Biochemist: A tryptophan in one of the target's loops has binder side chains gathered all around it. The target is a DUF6504 domain-containing protein from Sulfobacillus, possibly just one domain of it: MKLLTAVWVSGQVPQKFFWNQRMIAIRRIIDYWRDIGEWWLDEPELWFWRVEGSDRGVYELAWNPEKNQWWLYHVYD

The starting design is a 79-residue minibinder: HTEASVIAESKLYNRLKREYHAEDSPRRRRAYRKRLLAGANSLLDQIAGAEFSAKHQKKIARFHRWLVTFRADLIRRLQ

Computed backbone of the complex, before any changes:
Amino acid sequence: MKLLTAVWVSGQVPQKFFWNQRMIAIRRIIDYWRDIGEWWLDEPELWFWRVEGSDRGVYELAWNPEKNQWWLYHVYD
Amino acid sequence: HTEASVIAESKLYNRLKREYHAEDSPRRRRAYRKRLLAGANSLLDQIAGAEFSAKHQKKIARFHRWLVTFRADLIRRLQ
Repeated sequence: MKLLTAVWVSGQVPQKFFWNQRMIAIRRIIDYWRDIGEWWLDEPELWFWRVEGSDRGVYELAWNPEKNQWWLYHVYD
Repeated sequence: HTEASVIAESKLYNRLKREYHAEDSPRRRRAYRKRLLAGANSLLDQIAGAEFSAKHQKKIARFHRWLVTFRADLIRRLQ
């Protein structure tokens, strides 16, 4: 997973993000869930979004509401 | 039950959650929900029976609250 430098949101919903030197607009939200991973390591509850990008890629984004940080958790395929 | 055993069970539960979220088949997702519910019940029982160090008290309380909510959602979806 990698820290994303720029994610644009409307309300609480991500709209586009910068990855691999390009802007990727989110075409649709495939899934949404909240999870706490390693609670013993002080990991917070994260908000996960599985999205289809404008490049047709499928991405798993995670938002840390405590630090207002976005992470790219997985690139499918 | 110990703090260490709750952590170990939590690691296994994290793997199961990852598999569930990656699954696309509605039938297989329902099977995962049954397994996740059983694991949630087991974790809640272990948490109730374990003692936690002072450094983990706030962390386990937050996890417990998340787990109760997640378990409730699993039950609702399995009805």

How do they meet?

Structural biologist: That tryptophan is W39, which lies against the binder's first and third helices. The site also takes in its loop, I36 to E45, and the preceding strand. Every structure and every change in binding here is a prediction, with nothing measured. Each candidate carries swaps in the binder and is compared with the parent sequence, the best design so far.

Biochemist: Take K17H with A22P, in helix 1. K17 makes a salt bridge to target D35 and a hydrogen bond to the I36 backbone, while A22 grazes target R50.

Structural biologist: The calculation disfavors the pair. H17 only brushes target W33 and D35, P22 meets target V58 and Y76, and binder H21 loses W33. The lost salt bridge or proline's strain on the helix could be responsible.

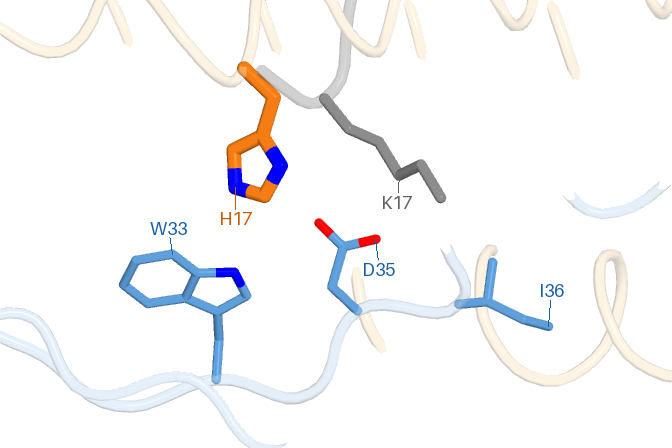
K17H beside target W33, D35 and I36, with the old side chain gray, the new one orange and target residues blue. Here and below, any dashes link polar atoms that lie close in one sampled model; the description keeps to bonds found in a majority of the models.

Biochemist: What about I7T with I60S? I7, in helix 1, lies against target W39 and W40, and I60, in helix 3, against W39.

Structural biologist: The calculation is indifferent, so the parent sequence stays. T7 keeps W40, S60 keeps W39, and binder V6 and S10 now lean on W39, perhaps making up for the smaller side chains.

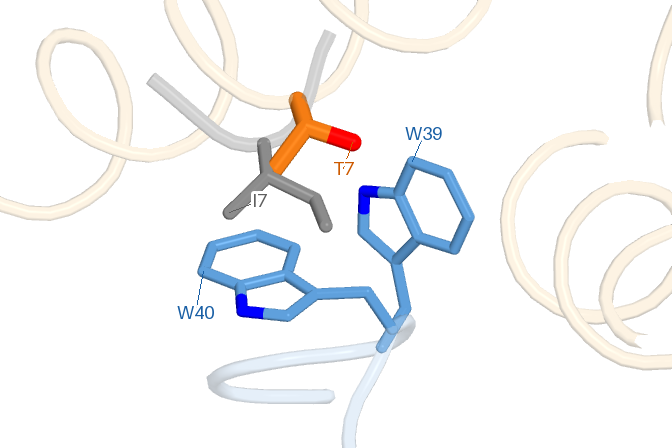
I7T with target W39 and W40.

Biochemist: And N14L with H21F, both in helix 1? N14 hydrogen-bonds to the target's G37 backbone. H21 bonds to target W33 and, through its backbone, to R50.

Structural biologist: That candidate is strongly disfavored. L14 lies against target E38 and W40, and F21 against W33 and D35. The hydrogen bonds from both positions are gone, and greasy contact seems a poor substitute.

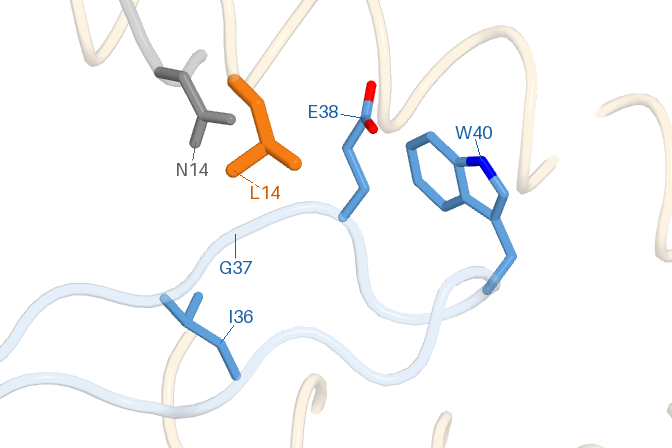
N14L with target I36, G37, E38 and W40.

Biochemist: Suppose I7Q comes with S10M. I7 touches both loop tryptophans, while S10 in helix 1 hydrogen-bonds to target W39 and rests against W40.

Structural biologist: The calculation disfavors this heavily, and the binder cannot be placed reliably, so there are no contacts to interpret. Methionine might crowd the space serine occupies, but either swap could be at fault.

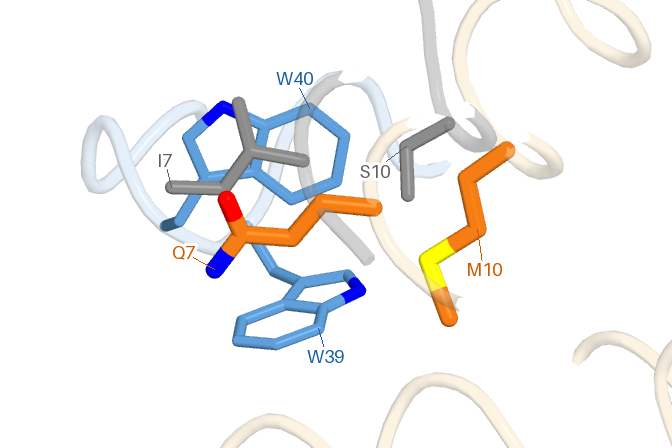
S10M and I7Q with target W39 and W40.

Biochemist: How does S10I fare alone, given serine's bond to W39?

Structural biologist: It is strongly disfavored. I10 touches target W39 without a hydrogen bond, binder I7 loses W40, and N14 loses G37. I infer that the larger, nonpolar side chain both removes a useful bond and disturbs its neighbors.

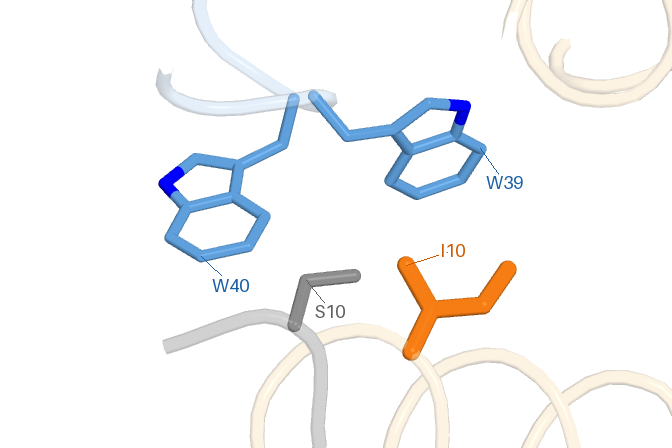
S10I with target W39 and W40.

Biochemist: Consider S10R with F63R. S10 sits by both tryptophans, and F63 in helix 3 rests against target W39.

Structural biologist: The pair is disfavored by a wide margin. Both arginines touch W39 and bond to the target backbone, R10 at I36 and R63 at G37 and E43. Yet binder N14 and K17 lose their own bonds to that backbone, so the newcomers may be displacing a better arrangement.

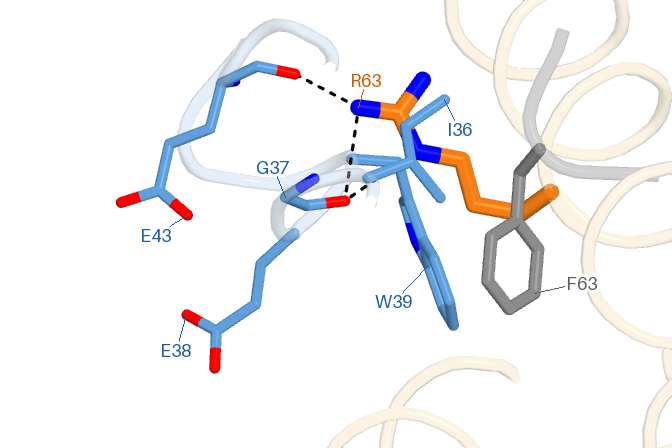
F63R with target I36, G37, E38, W39 and E43.

Biochemist: What of A22I with W66H? A22 hardly reaches target R50. W66, in helix 3, covers target D35 and I36 and bonds to the R34 backbone.

Structural biologist: The calculation disfavors them. I22 meets target H74, H66 bonds to target E45, and binder K17 loosens its hold on D35 and I36. Giving up the ring's contact with the strand, with nothing replacing it, may be the cost, though I22 could contribute.

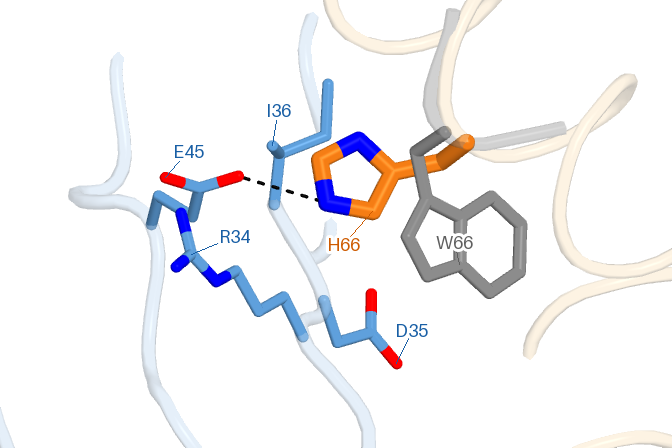
W66H, with the old binder overlaid on the new pose, near target R34, D35, I36 and E45.

Biochemist: Then I7S with F63W, where both original residues touch target W39 and I7 also touches W40?

Structural biologist: It comes out about level with the parent sequence. S7 retains W40, and W63 keeps W39 while reaching target I36 and bonding to the G37 backbone. Binder R62 loses its salt bridge to target E66, so gains and losses may cancel.

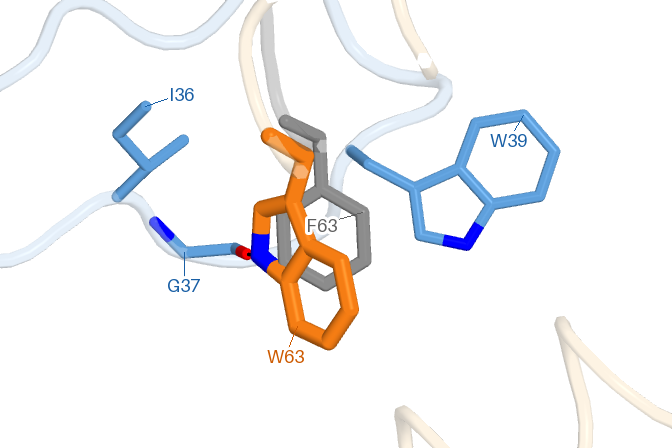
F63W with target I36, G37 and W39.

Biochemist: What does N14L do by itself, replacing the asparagine that bonds to target G37?

Structural biologist: It is strongly disfavored by the calculation, and no trustworthy arrangement of the complex emerges. This swap could thus account for the earlier result with H21F. Leucine's side chain cannot hydrogen-bond, which probably leaves the loop backbone without a partner.

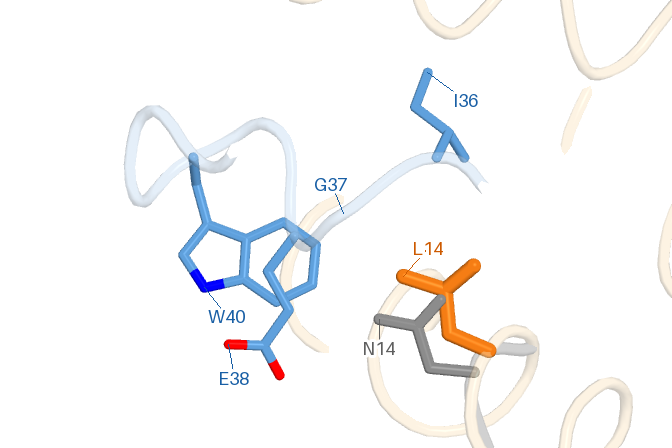
N14L near target I36, G37, E38 and W40.

Biochemist: How about I7M with K59D? I7 contacts the two tryptophans, and K59 in helix 3 lies against target D42.

Structural biologist: The calculation has no real preference. M7 touches W40, and D59 touches W39 and D42, putting two negative charges close together. That this is tolerated suggests lysine's charge contributes little, unless M7 masks a loss.

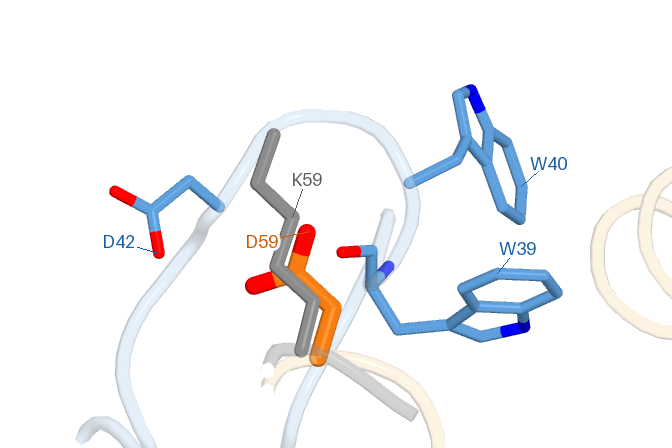
K59D with target W39, W40 and D42.

Biochemist: And N14H, at the position that bonds to the G37 backbone?

Structural biologist: Disfavored, though less severely than leucine. H14 touches target G37 and E38 but makes no hydrogen bond. Being polar is apparently insufficient, and asparagine's reach and geometry seem to matter.

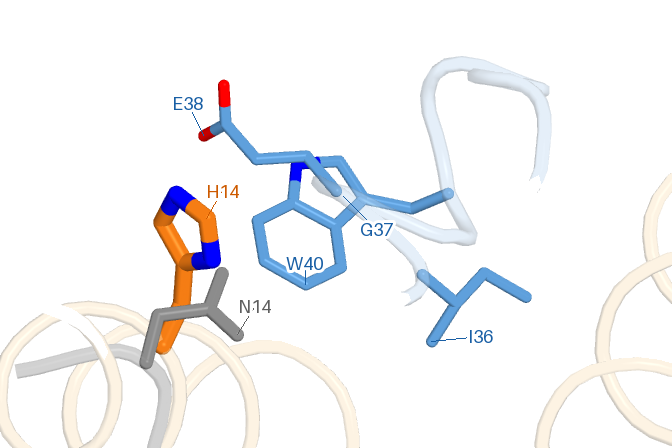
N14H with target I36, G37, E38 and W40.

Biochemist: What happens with K59L, changing the lysine beside target D42?

Structural biologist: This swap is favored by the calculation and enters the parent sequence. L59 stays against D42 and also reaches target W40. A nonpolar side chain plausibly suits the neighboring indole ring better than either charged residue, being cheaper to bury.

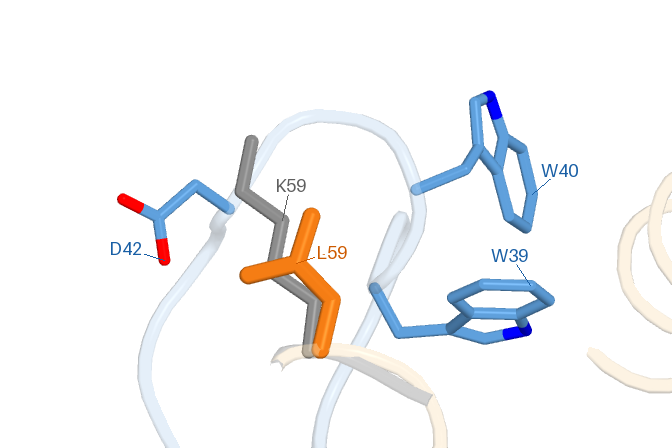
K59L with target W39, W40 and D42.

Biochemist: On that background, take I60V. The isoleucine rests against target W39.

Structural biologist: Predicted binding is essentially unchanged, and I60 stays. V60 still touches W39, and binder V6 gains contact with the ring as F52 and H56 lose it. The exact size of residue 60 seems unimportant.

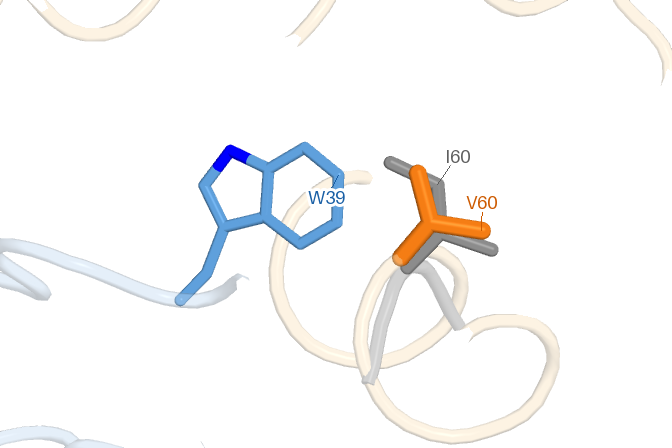
I60V with target W39.

Biochemist: What about W66S with T69W, in helix 3? W66 bonds to the target's R34 backbone and touches D35, I36 and E45. T69 has no consistent contact.

Structural biologist: The calculation favors the pair, and both join L59 in the parent sequence. S66 touches I36 and bonds to E45, while W69 lies along target Y32, W33 and R34. Binder R77 adds a salt bridge to D31 and a bond to the Y32 backbone. Moving the large ring about one helical turn seems to extend the interface along the strand, supplying what the W66H candidate lacks. Neither swap appears alone, so the credit cannot be divided.

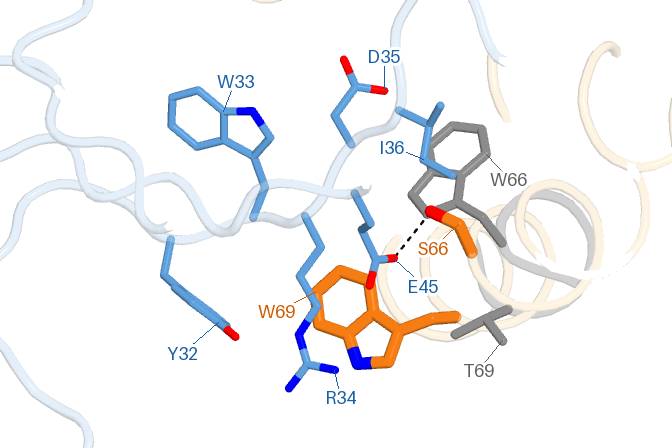
W66S and T69W with target Y32, W33, R34, D35, I36 and E45.

Biochemist: And Y13F with R18A? Neither of these helix 1 residues holds steadily to the target.

Structural biologist: They are neither favored nor disfavored, and are not kept. The replacements make no lasting contact either, which probably explains it.

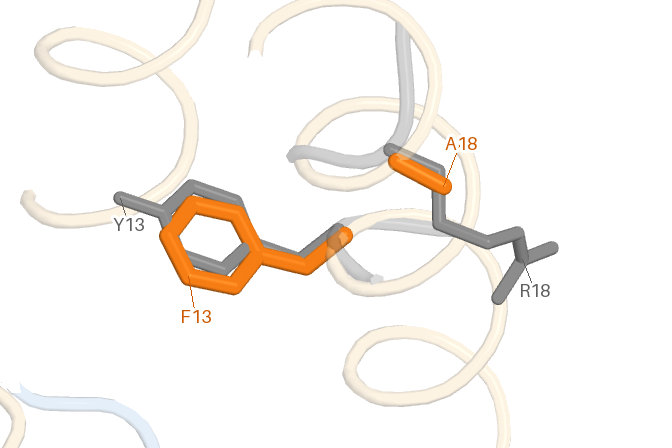
Y13F and R18A, with no target residue close enough to draw.

Biochemist: How does E9T do? That helix 1 glutamate has no regular partner on the target.

Structural biologist: The calculation rates it much like the parent sequence, which stands. T9 also stays clear of the interface, so the charge appears dispensable.

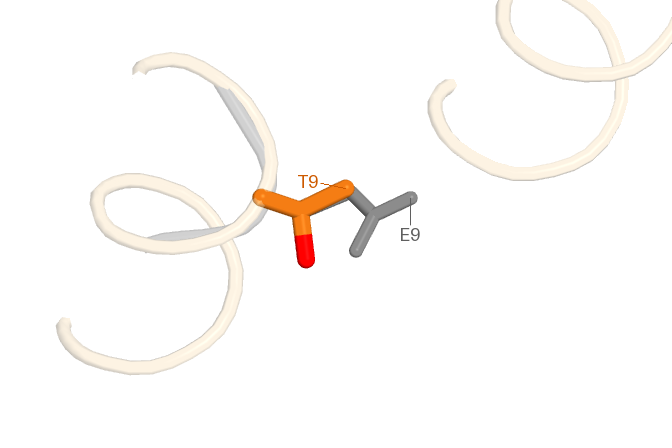
E9T, with no target residue near enough to show.

Biochemist: What about S10T? The serine bonds to target W39 and touches W40.

Structural biologist: It is neutral in the calculation, so serine remains. T10 preserves the hydrogen bond and touches both tryptophans. Threonine branches like isoleucine but is smaller and has a hydroxyl, which suggests those are the properties that count.

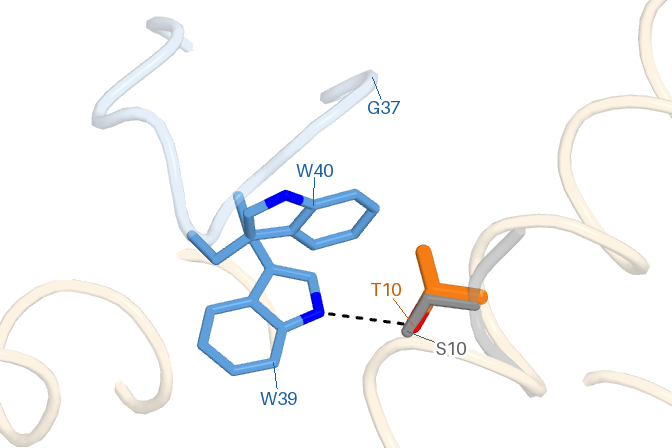
S10T with target G37, W39 and W40.

Biochemist: Which design is best overall?

Structural biologist: The one carrying K59L, W66S and T69W. It is strongly favored over the start, with a confidently predicted interface: HTEASVIAESKLYNRLKREYHAEDSPRRRRAYRKRLLAGANSLLDQIAGAEFSAKHQKLIARFHRSLVWFRADLIRRLQ

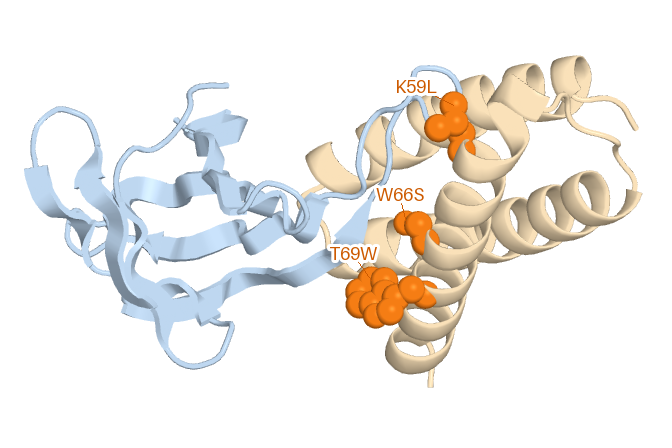
The whole final complex, with the target pale blue, the binder pale orange and side chains that differ from the start as orange spheres.

Biochemist: So what does this target want from a binder?

Structural biologist: The predictions favor precise polar contacts from helix 1: a small hydroxyl side chain at position 10 for target W39, and asparagine at 14 for the G37 backbone. They also support keeping K17 against D35 and H21 against W33, though those change only in pairs.

Around target W39 and W40, they favor leucine at binder position 59 and accept either phenylalanine or tryptophan at 63, with latitude at 7 and 60. Along the target's D31 to R34 strand, they favor tryptophan at 69 together with serine at 66, assisted by R77. Positions 9, 13 and 18 appear to matter little.

Avoid bulky side chains at 10, leucine or histidine at 14, and removing the ring at 66 without another to cover the strand. Extra contacts do not reliably improve predicted binding when existing hydrogen bonds to the loop are lost.